# Side-chain substitutions in a minibinder against YabP

A site built mainly of β-strands poses a double chemical problem. Its exposed backbone groups need hydrogen-bond partners at the proper distance and angle, while its side chains, here a mixture of hydrophobic and largely acidic polar groups, need surroundings that repay the loss of water. The bacterial sporulation protein YabP presents such a site to the 91-residue minibinder examined here.

The target sequence is: MAYEEKEKLKPASKPHSVSMDDRCRLNVTGVDDVESFDEATVVMNTSQGNLIVRGSGLHIGKISLDVGEIKVEGMITDLSYEEKAHTGGFWSRLFG

The starting binder sequence is: SNPKKARAEQIQALKAEVSKDGDEIVLEFPGVHIEPENYGKASMIFRKYLRKLQAIQAELKKTGDVKKAEADLEKATQEYKKAMFDLLAQQ

Predicted complex (target, then binder):
Amino acid sequence: MAYEEKEKLKPASKPHSVSMDDRCRLNVTGVDDVESFDEATVVMNTSQGNLIVRGSGLHIGKISLDVGEIKVEGMITDLSYEEKAHTGGFWSRLFG
Amino acid sequence: SNPKKARAEQIQALKAEVSKDGDEIVLEFPGVHIEPENYGKASMIFRKYLRKLQAIQAELKKTGDVKKAEADLEKATQEYKKAMFDLLAQQ
């Protein structure tokens, strides 16, 4: 039995990448959803876990959720990953 | 002045347009402050809006009907702005 889509077995993850220019433009791929954002924090669900972007003056300059790509702009100070969890626990852990 | 209302007005800077090529939706989401106790509500409002945008973009790609996409986008965007304004003004 041949694997016709060997790179995407049953529940295959999307390719995920993060690219940042000058700490003010962030391009993220492999994004499944955006949970929330405000001027200081953007939380994205990705194939590699939840990506938390922190900074100031943050805004989303482009969202292409069909292809899983998001551009975040502003002053970026922190990028971190956290394992997916129930939303109640996640928010308490994140802001705490 | 009313600082809560003034901060809530920041949501009005949201720009949502069909691109000049007519093939995607271009968005600029303003940064706003959300108190921790409101993150759940804000997430629900924001994700509901994103679902509508996905649907509008899918229809735009299928039909090429830019005028319909613009009308649907304007309606969805005003609904989002109102819901978020109300949340931000209360906190």
């Amino acid at each position: 039995m041949a694997y016709e889509e060997k790179e995407k077995l049953k529940p295959a993850s999307k390719p995920h990448s993060v690219s940042m220019d000058d700490r003010c433009r962030l391009n993220v791929t492999g994004v499944d959803d955006v949970e929330s954002f405000d001027e200081a924090t953007v939380v994205m669900n990705t194939s590699q876990g939840n990506l938390i972007v922190r900074g100031s003056g943050l805004h989303i300059g482009k969202i292409s959720l069909d292809v899983g790509e998001i551009k975040v702009e502003g002053m970026i100070t922190d990028l971190s990953y956290e394992e997916k969890a129930h939303t109640g626990g996640f928010w308490s852990r994140l802001f705490g | 002045s009313n600082p809560k209302k003034a901060r809530a007005e920041q949501i009005q800077a949201l720009k949502a347009e069909v691109s000049k090529d007519g093939d995607e939706i271009v968005l600029e989401f303003p940064g706003v402050h959300i108190e921790p106790e409101n993150y759940g509500k804000a997430s629900m409002i924001f994700r509901k809006y994103l679902r509508k945008l996905q649907a509008i973009q899918a229809e735009l790609k299928k039909t090429g009907d830019v005028k319909k996409a613009e009308a649907d986008l304007e309606k969805a965007t005003q609904e989002y702005k109102k819901a978020m304004f109300d949340l931000l003004a209360q906190q």

All structures are computed, and every outcome reflects a prediction about the interface rather than a measured affinity. Each mutant is made from, and compared with, the best design so far, called the incumbent. Substitutions always refer to the binder.

## Gly31→Pro

Binder Gly31 lies in a loop and only grazes target Leu58 and His59. Replacing it with proline leaves predicted binding about the same, so the starting design remains the incumbent. The proline ring rests against target His59, a contact that apparently adds little.

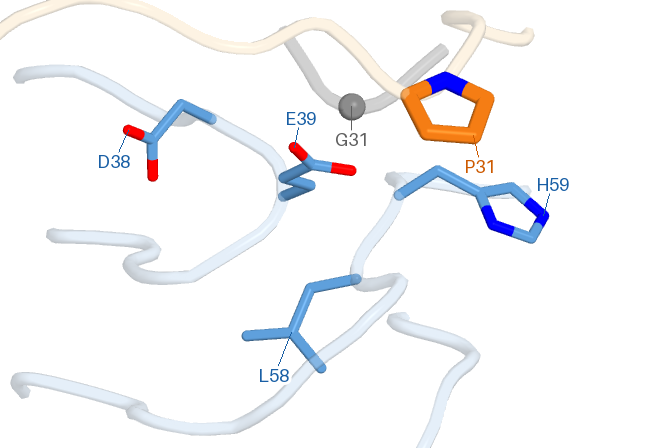
Gly31→Pro near target Asp38, Glu39, Leu58 and His59, with the old side chain in gray, the new one in orange and target residues in blue. Here and below, any dashes link polar atoms that lie close in one sampled model; the description keeps to bonds found in a majority of the models.

## Leu27→Val

Leu27, in the binder's second strand, packs against target Ile63. Valine here is predicted to strengthen binding greatly, and this mutant becomes the incumbent.

Val27 pairs its backbone with that of target Ile63. Nearby, binder Glu24 gains contact with target Ser64 and hydrogen bonds to the backbone of target Asp66 and Val67. Valine branches at its β-carbon and favors an extended conformation more than leucine does, so it plausibly helps the binder strand settle alongside the target strand.

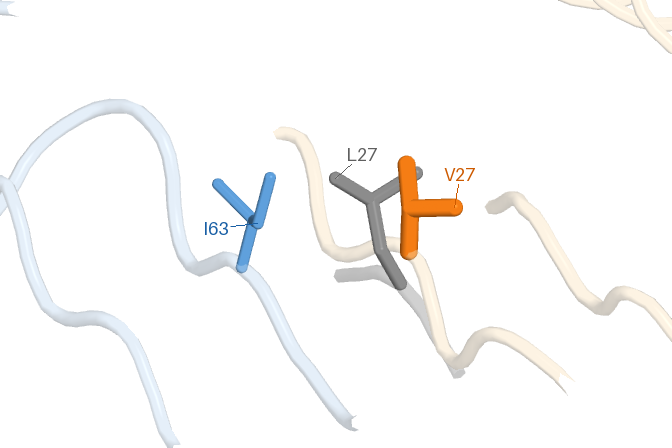
Leu27→Val beside target Ile63, with the old binder laid onto the new pose.

## Val27→Phe/Arg47→Trp

Binder Val27 makes the backbone bond to target Ile63, while Arg47, in the binder's second helix, forms a salt bridge with target Asp33 and both touches target Glu35 and bonds to its backbone. The predicted effect of making both positions aromatic is strongly negative, and the incumbent stands.

The mutant cannot be placed reliably on the target, so its contacts are unknown. Added bulk in the strand and loss of the positive charge are both possible causes, and this pair does not separate them.

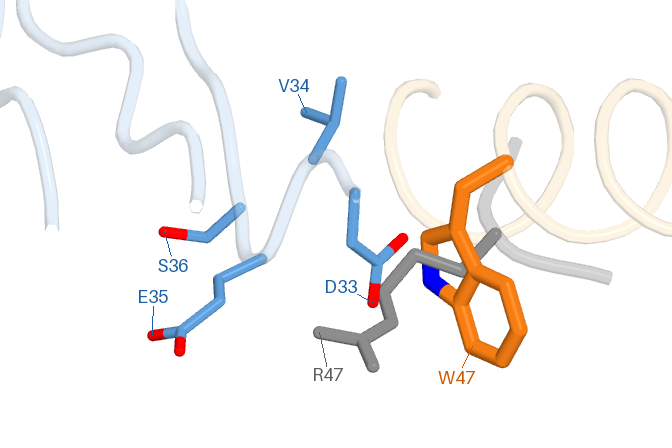
Arg47→Trp near target Asp33, Val34, Glu35 and Ser36, with the mutant laid onto the earlier design's pose.

## Tyr39→Phe/Ala42→Lys

In the binder's second helix, Tyr39 lies against target Asp38 and Glu39, and Ala42 scarcely reaches target Phe37. Together, phenylalanine and lysine make no appreciable difference to predicted binding, and neither is kept. Phe39 touches target Asp38 but no longer Glu39, while Lys42 extends onto target Phe37. These changes may be individually unimportant or may offset each other.

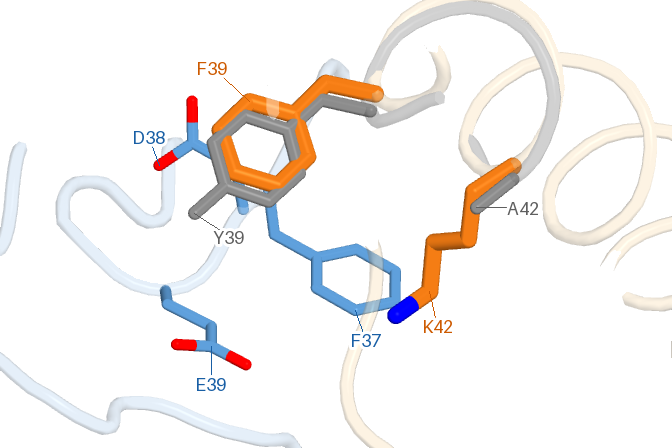
Tyr39→Phe/Ala42→Lys with target Phe37, Asp38 and Glu39.

## Tyr39→Phe

This mutant removes only the hydroxyl of binder Tyr39, the residue lying against target Asp38 and Glu39. The predicted effect is neutral, and tyrosine stays. Phenylalanine preserves both contacts, which suggests that the ring is sufficient for them.

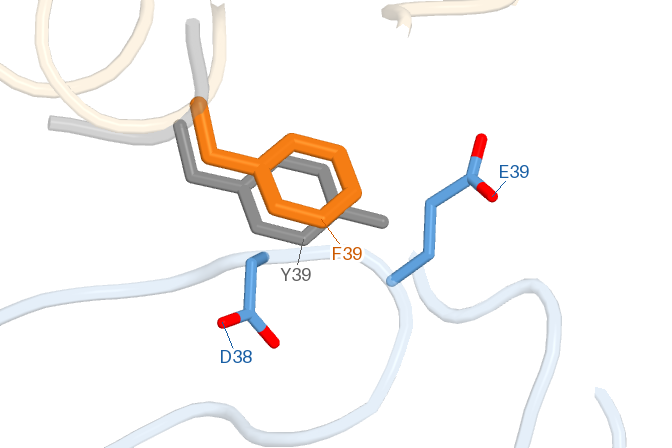
Tyr39→Phe with target Asp38 and Glu39.

## Val27→Phe/Leu53→Tyr

Binder Val27 pairs with target Ile63, and Leu53, in the binder's second helix, touches target Leu65. Enlarging both is predicted to weaken binding severely, so the mutant is set aside.

Phe27 touches target Ile63 without the backbone bond, and Tyr53 still meets target Leu65. Binder Glu24 loses its hold on target Asp66 and Val67, while binder Phe29 and Ser43 bond to the backbone of target Ile60 and Glu35, respectively, as in the starting design. The binder seems to slip back toward its original arrangement, although this mutant cannot show which substitution is responsible.

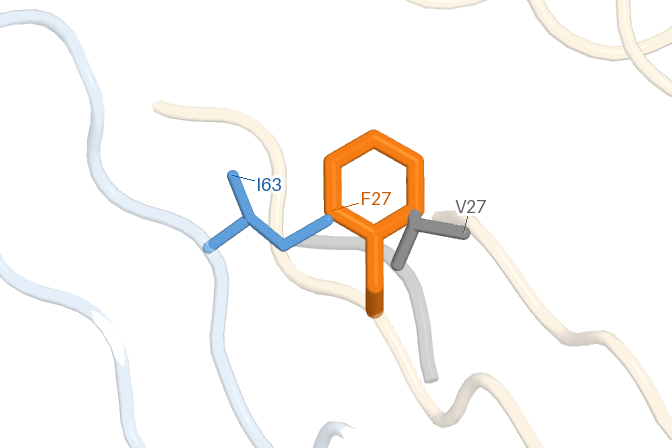
Val27→Phe beside target Ile63, with the old binder laid onto the new pose.

## Glu24→Asn/Gly31→Pro

Both positions are in binder loops. Glu24 touches target Ser64 and Asp66 and bonds to the backbone of target Asp66 and Val67, whereas Gly31 just brushes target His59. The pair is predicted to strengthen binding, and both substitutions join Val27 in the new incumbent.

Asn24 hydrogen-bonds to target Ser64 and to the backbone of target Leu65 and Asp66, while Pro31 remains marginal. Binder Val27 now also packs against target Ile63, and binder Tyr39 and Ser43 engage target Phe37. Since proline alone is neutral in the starting design, asparagine is the likelier contributor. Its amide can both donate and accept hydrogen bonds, and it removes a negative charge beside target Asp66.

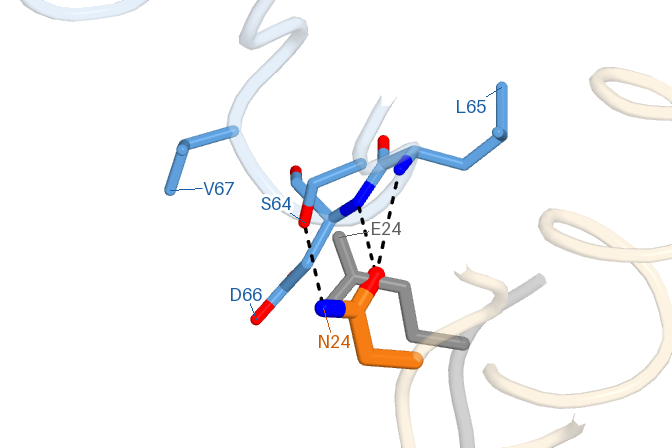
Glu24→Asn with target Ser64, Leu65, Asp66 and Val67.

## Arg47→Tyr/Leu53→Ile

In the incumbent, binder Arg47 forms a salt bridge with target Asp33, bonds to the backbone of target Val34 and lies along Val34 and Glu35. Binder Leu53 touches target Leu65. With tyrosine and isoleucine in their places, the predicted effect is strongly negative, and neither is carried forward.

Tyr47 bonds to the target backbone at Val34, Glu35 and Ser36, and Ile53 retains contact with target Leu65. The new hydrogen bonds may not repay the lost salt bridge, but a β-branched residue may also sit poorly in the helix, so the cause remains unresolved.

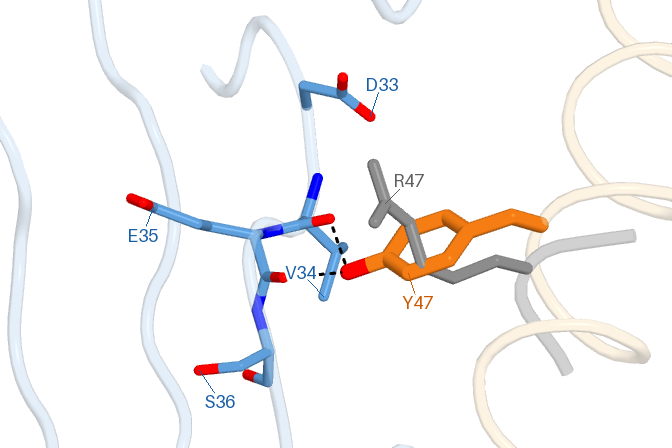
Arg47→Tyr with target Asp33, Val34, Glu35 and Ser36.

## Asn24→Tyr

Binder Asn24 hydrogen-bonds to target Ser64 and the backbone of target Leu65 and Asp66. Tyrosine at this loop position is predicted to weaken binding, and asparagine is retained. The ring still touches target Asp66, but the hydrogen bonds disappear. A compact, neutral amide probably fits this stretch of the target better than either an aromatic ring or the longer, charged glutamate.

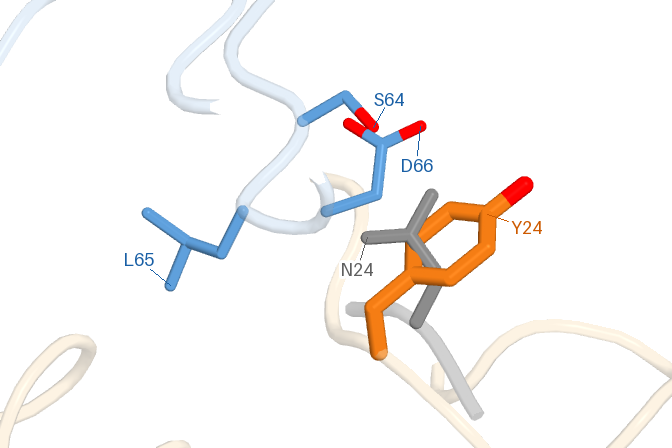
Asn24→Tyr with target Ser64, Leu65 and Asp66.

## Val66→Glu

Binder Val66 sits in the third helix and makes no persistent contact with YabP. Glutamate leaves predicted binding essentially unchanged and is not adopted. It too stays clear of the target, which probably explains why the added charge matters so little.

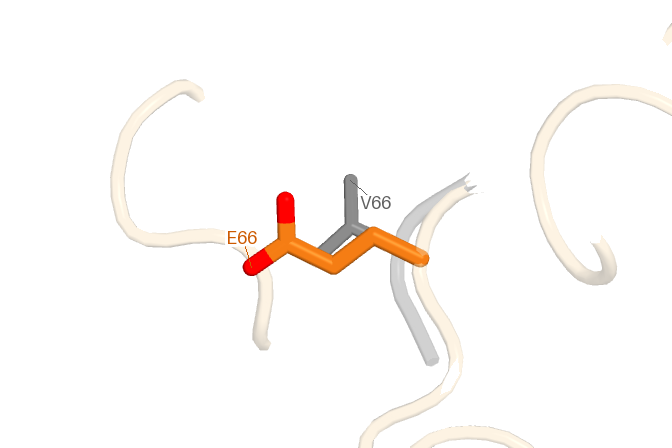
Val66→Glu, with no target residue near enough to be drawn.

## Val27→Ile/Lys41→Leu

Binder Val27 both pairs with and packs against target Ile63, while Lys41, in the binder's second helix, has no lasting target contact. The predicted effect of isoleucine and leucine here is negligible, and the incumbent is unchanged. Ile27 reproduces valine's interactions, and Leu41 finds no regular partner. Isoleucine is also β-branched, so the result fits the idea that strand preference matters at position 27.

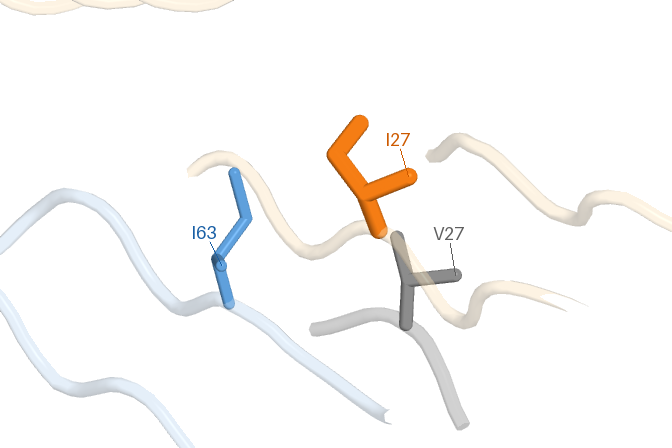
Val27→Ile beside target Ile63.

## Leu50→Glu

Leu50, in the binder's second helix, rests against target Asp33. Changing it to glutamate has a negative predicted effect, so leucine stays. Glu50 touches target Asp33 and Val34 and bonds to the Val34 backbone, but its carboxylate comes close to that of Asp33. Repulsion between the acids probably outweighs the added hydrogen bond.

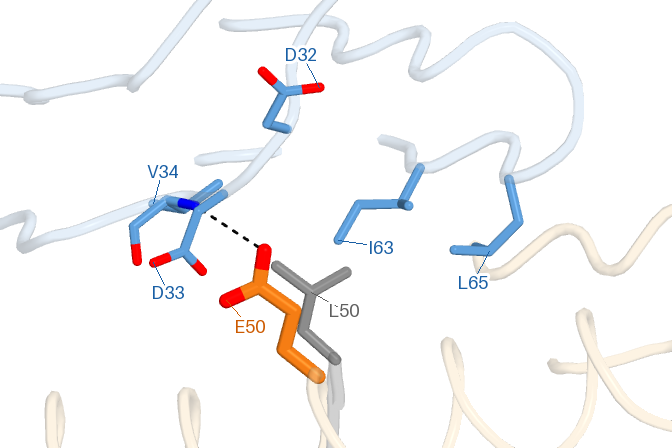
Leu50→Glu with target Asp32, Asp33, Val34, Ile63 and Leu65.

## Glu28→Asp

Glu28, in the binder's second strand, lies against target Lys62. Shortening it to aspartate is predicted neither to strengthen nor to weaken binding appreciably, and glutamate is kept. Asp28 maintains both the contact and the negative charge, so the exact reach of the acid seems unimportant.

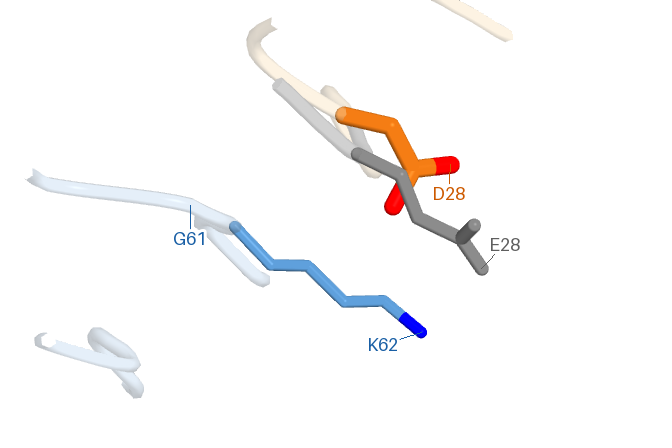
Glu28→Asp with target Gly61 and Lys62.

## Gln57→Lys

Gln57, farther along the binder's second helix, touches target Leu65. With lysine, predicted binding stays level, and the incumbent remains. Lys57 keeps that contact, and binder Val26 gains one with target Ser64. No salt bridge forms with nearby target Asp66, so lysine probably offers much the same packing surface as glutamine.

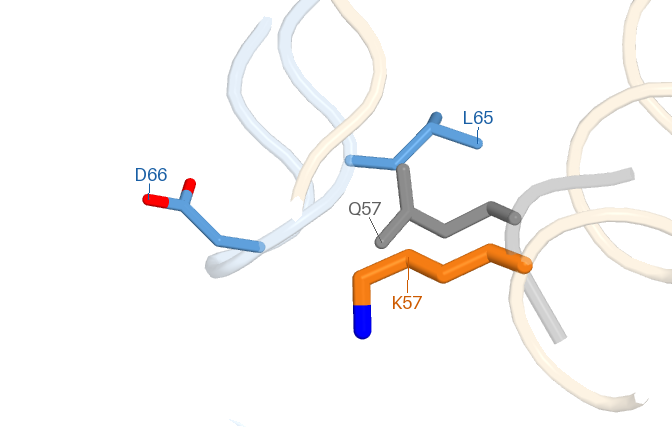
Gln57→Lys with target Leu65 and Asp66.

## Ile25→Trp

Ile25, in the binder's second strand, packs against target Leu65 and shares a backbone hydrogen bond with it. Tryptophan is predicted to weaken binding greatly and is not retained.

Trp25 preserves both interactions, so the local contacts do not explain the loss. Farther away, binder Phe29 stops packing against target Ile60, and binder Tyr39 leaves target Phe37 and Glu39. Accommodating the large indole may shift the binder as a whole.

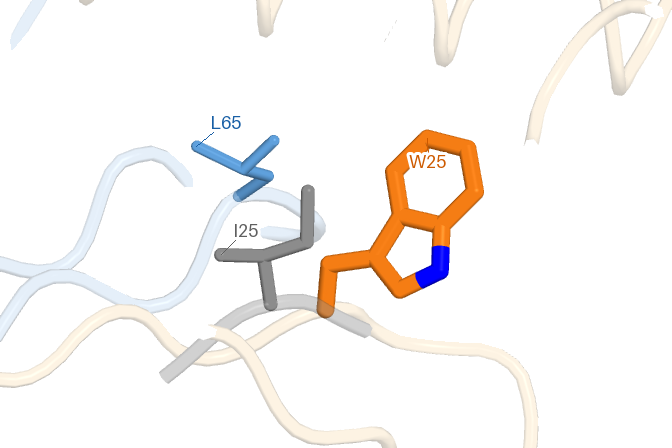
Ile25→Trp beside target Leu65.

## Leu53→Tyr

Binder Leu53, which touches target Leu65 from the second helix, is now changed to tyrosine on its own. The predicted effect is large and negative, and the incumbent holds.

Tyr53 packs against target Ile63 and Leu65 and bonds to their backbones. Meanwhile, binder Asn24 and Ile25 lose their hydrogen bonds to target Leu65, and Ile25 loses its packing there. Tyrosine appears to compete with the binder's own strand for the target backbone. It could therefore also account for the result of Val27→Phe/Leu53→Tyr, leaving the separate effect of Phe27 unknown.

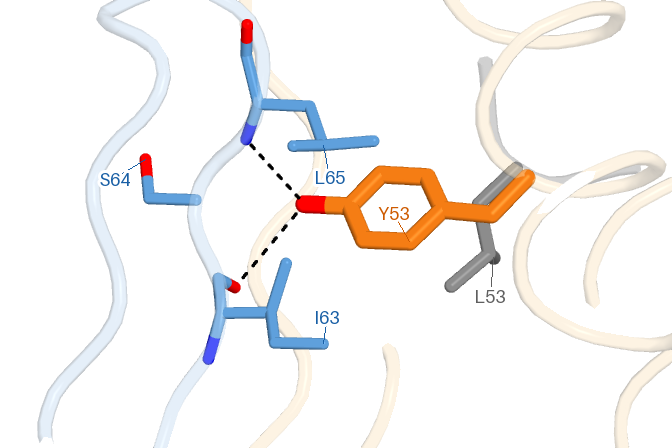
Leu53→Tyr with target Ile63, Ser64 and Leu65.

## Glu24→Asn/Leu27→Val/Gly31→Pro and the preferences of the site

The best design overall carries these three substitutions. It is predicted to bind far more strongly than the starting design, and its interface is modelled with confidence.

Its sequence is: SNPKKARAEQIQALKAEVSKDGDNIVVEFPPVHIEPENYGKASMIFRKYLRKLQAIQAELKKTGDVKKAEADLEKATQEYKKAMFDLLAQQ

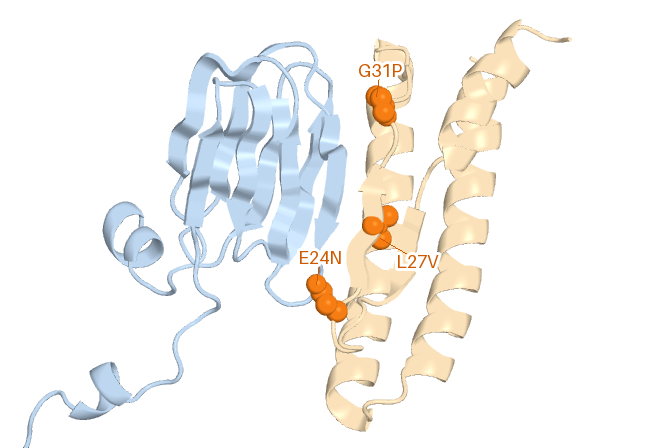
The whole final complex, with the target in pale blue, the binder in pale orange and the side chains that differ from the start as orange spheres.

The predictions favor a binder that extends the target's sheet, with binder residues 25, 27 and 29 pairing through their backbones with target Leu65, Ile63 and Gly61, respectively. Along this segment of the binder, they favor a β-branched valine or isoleucine at 27, isoleucine over bulky tryptophan at 25, and a small, neutral hydrogen-bonding residue such as asparagine at 24.

The binder's second helix supplies the other side of the modelled interface. Its Phe46 covers target Val34, Phe37 and Ile60, and its Arg47 and Arg51 form salt bridges with target Asp33. Preserving that ring and those charges is reasonable, although Phe46 and Arg51 are never varied and Arg47 changes only alongside other substitutions. Leucine suits binder positions 50 and 53, while positions 28, 31, 39, 41, 42, 57 and 66 tolerate the replacements tried.

The predictions disfavor an acid facing target Asp33 and large aromatic side chains at binder positions 24, 25 and 53. In general, they favor side chains that leave the strand pairing undisturbed and respect the site's negative charge, even over those that make additional contacts of their own.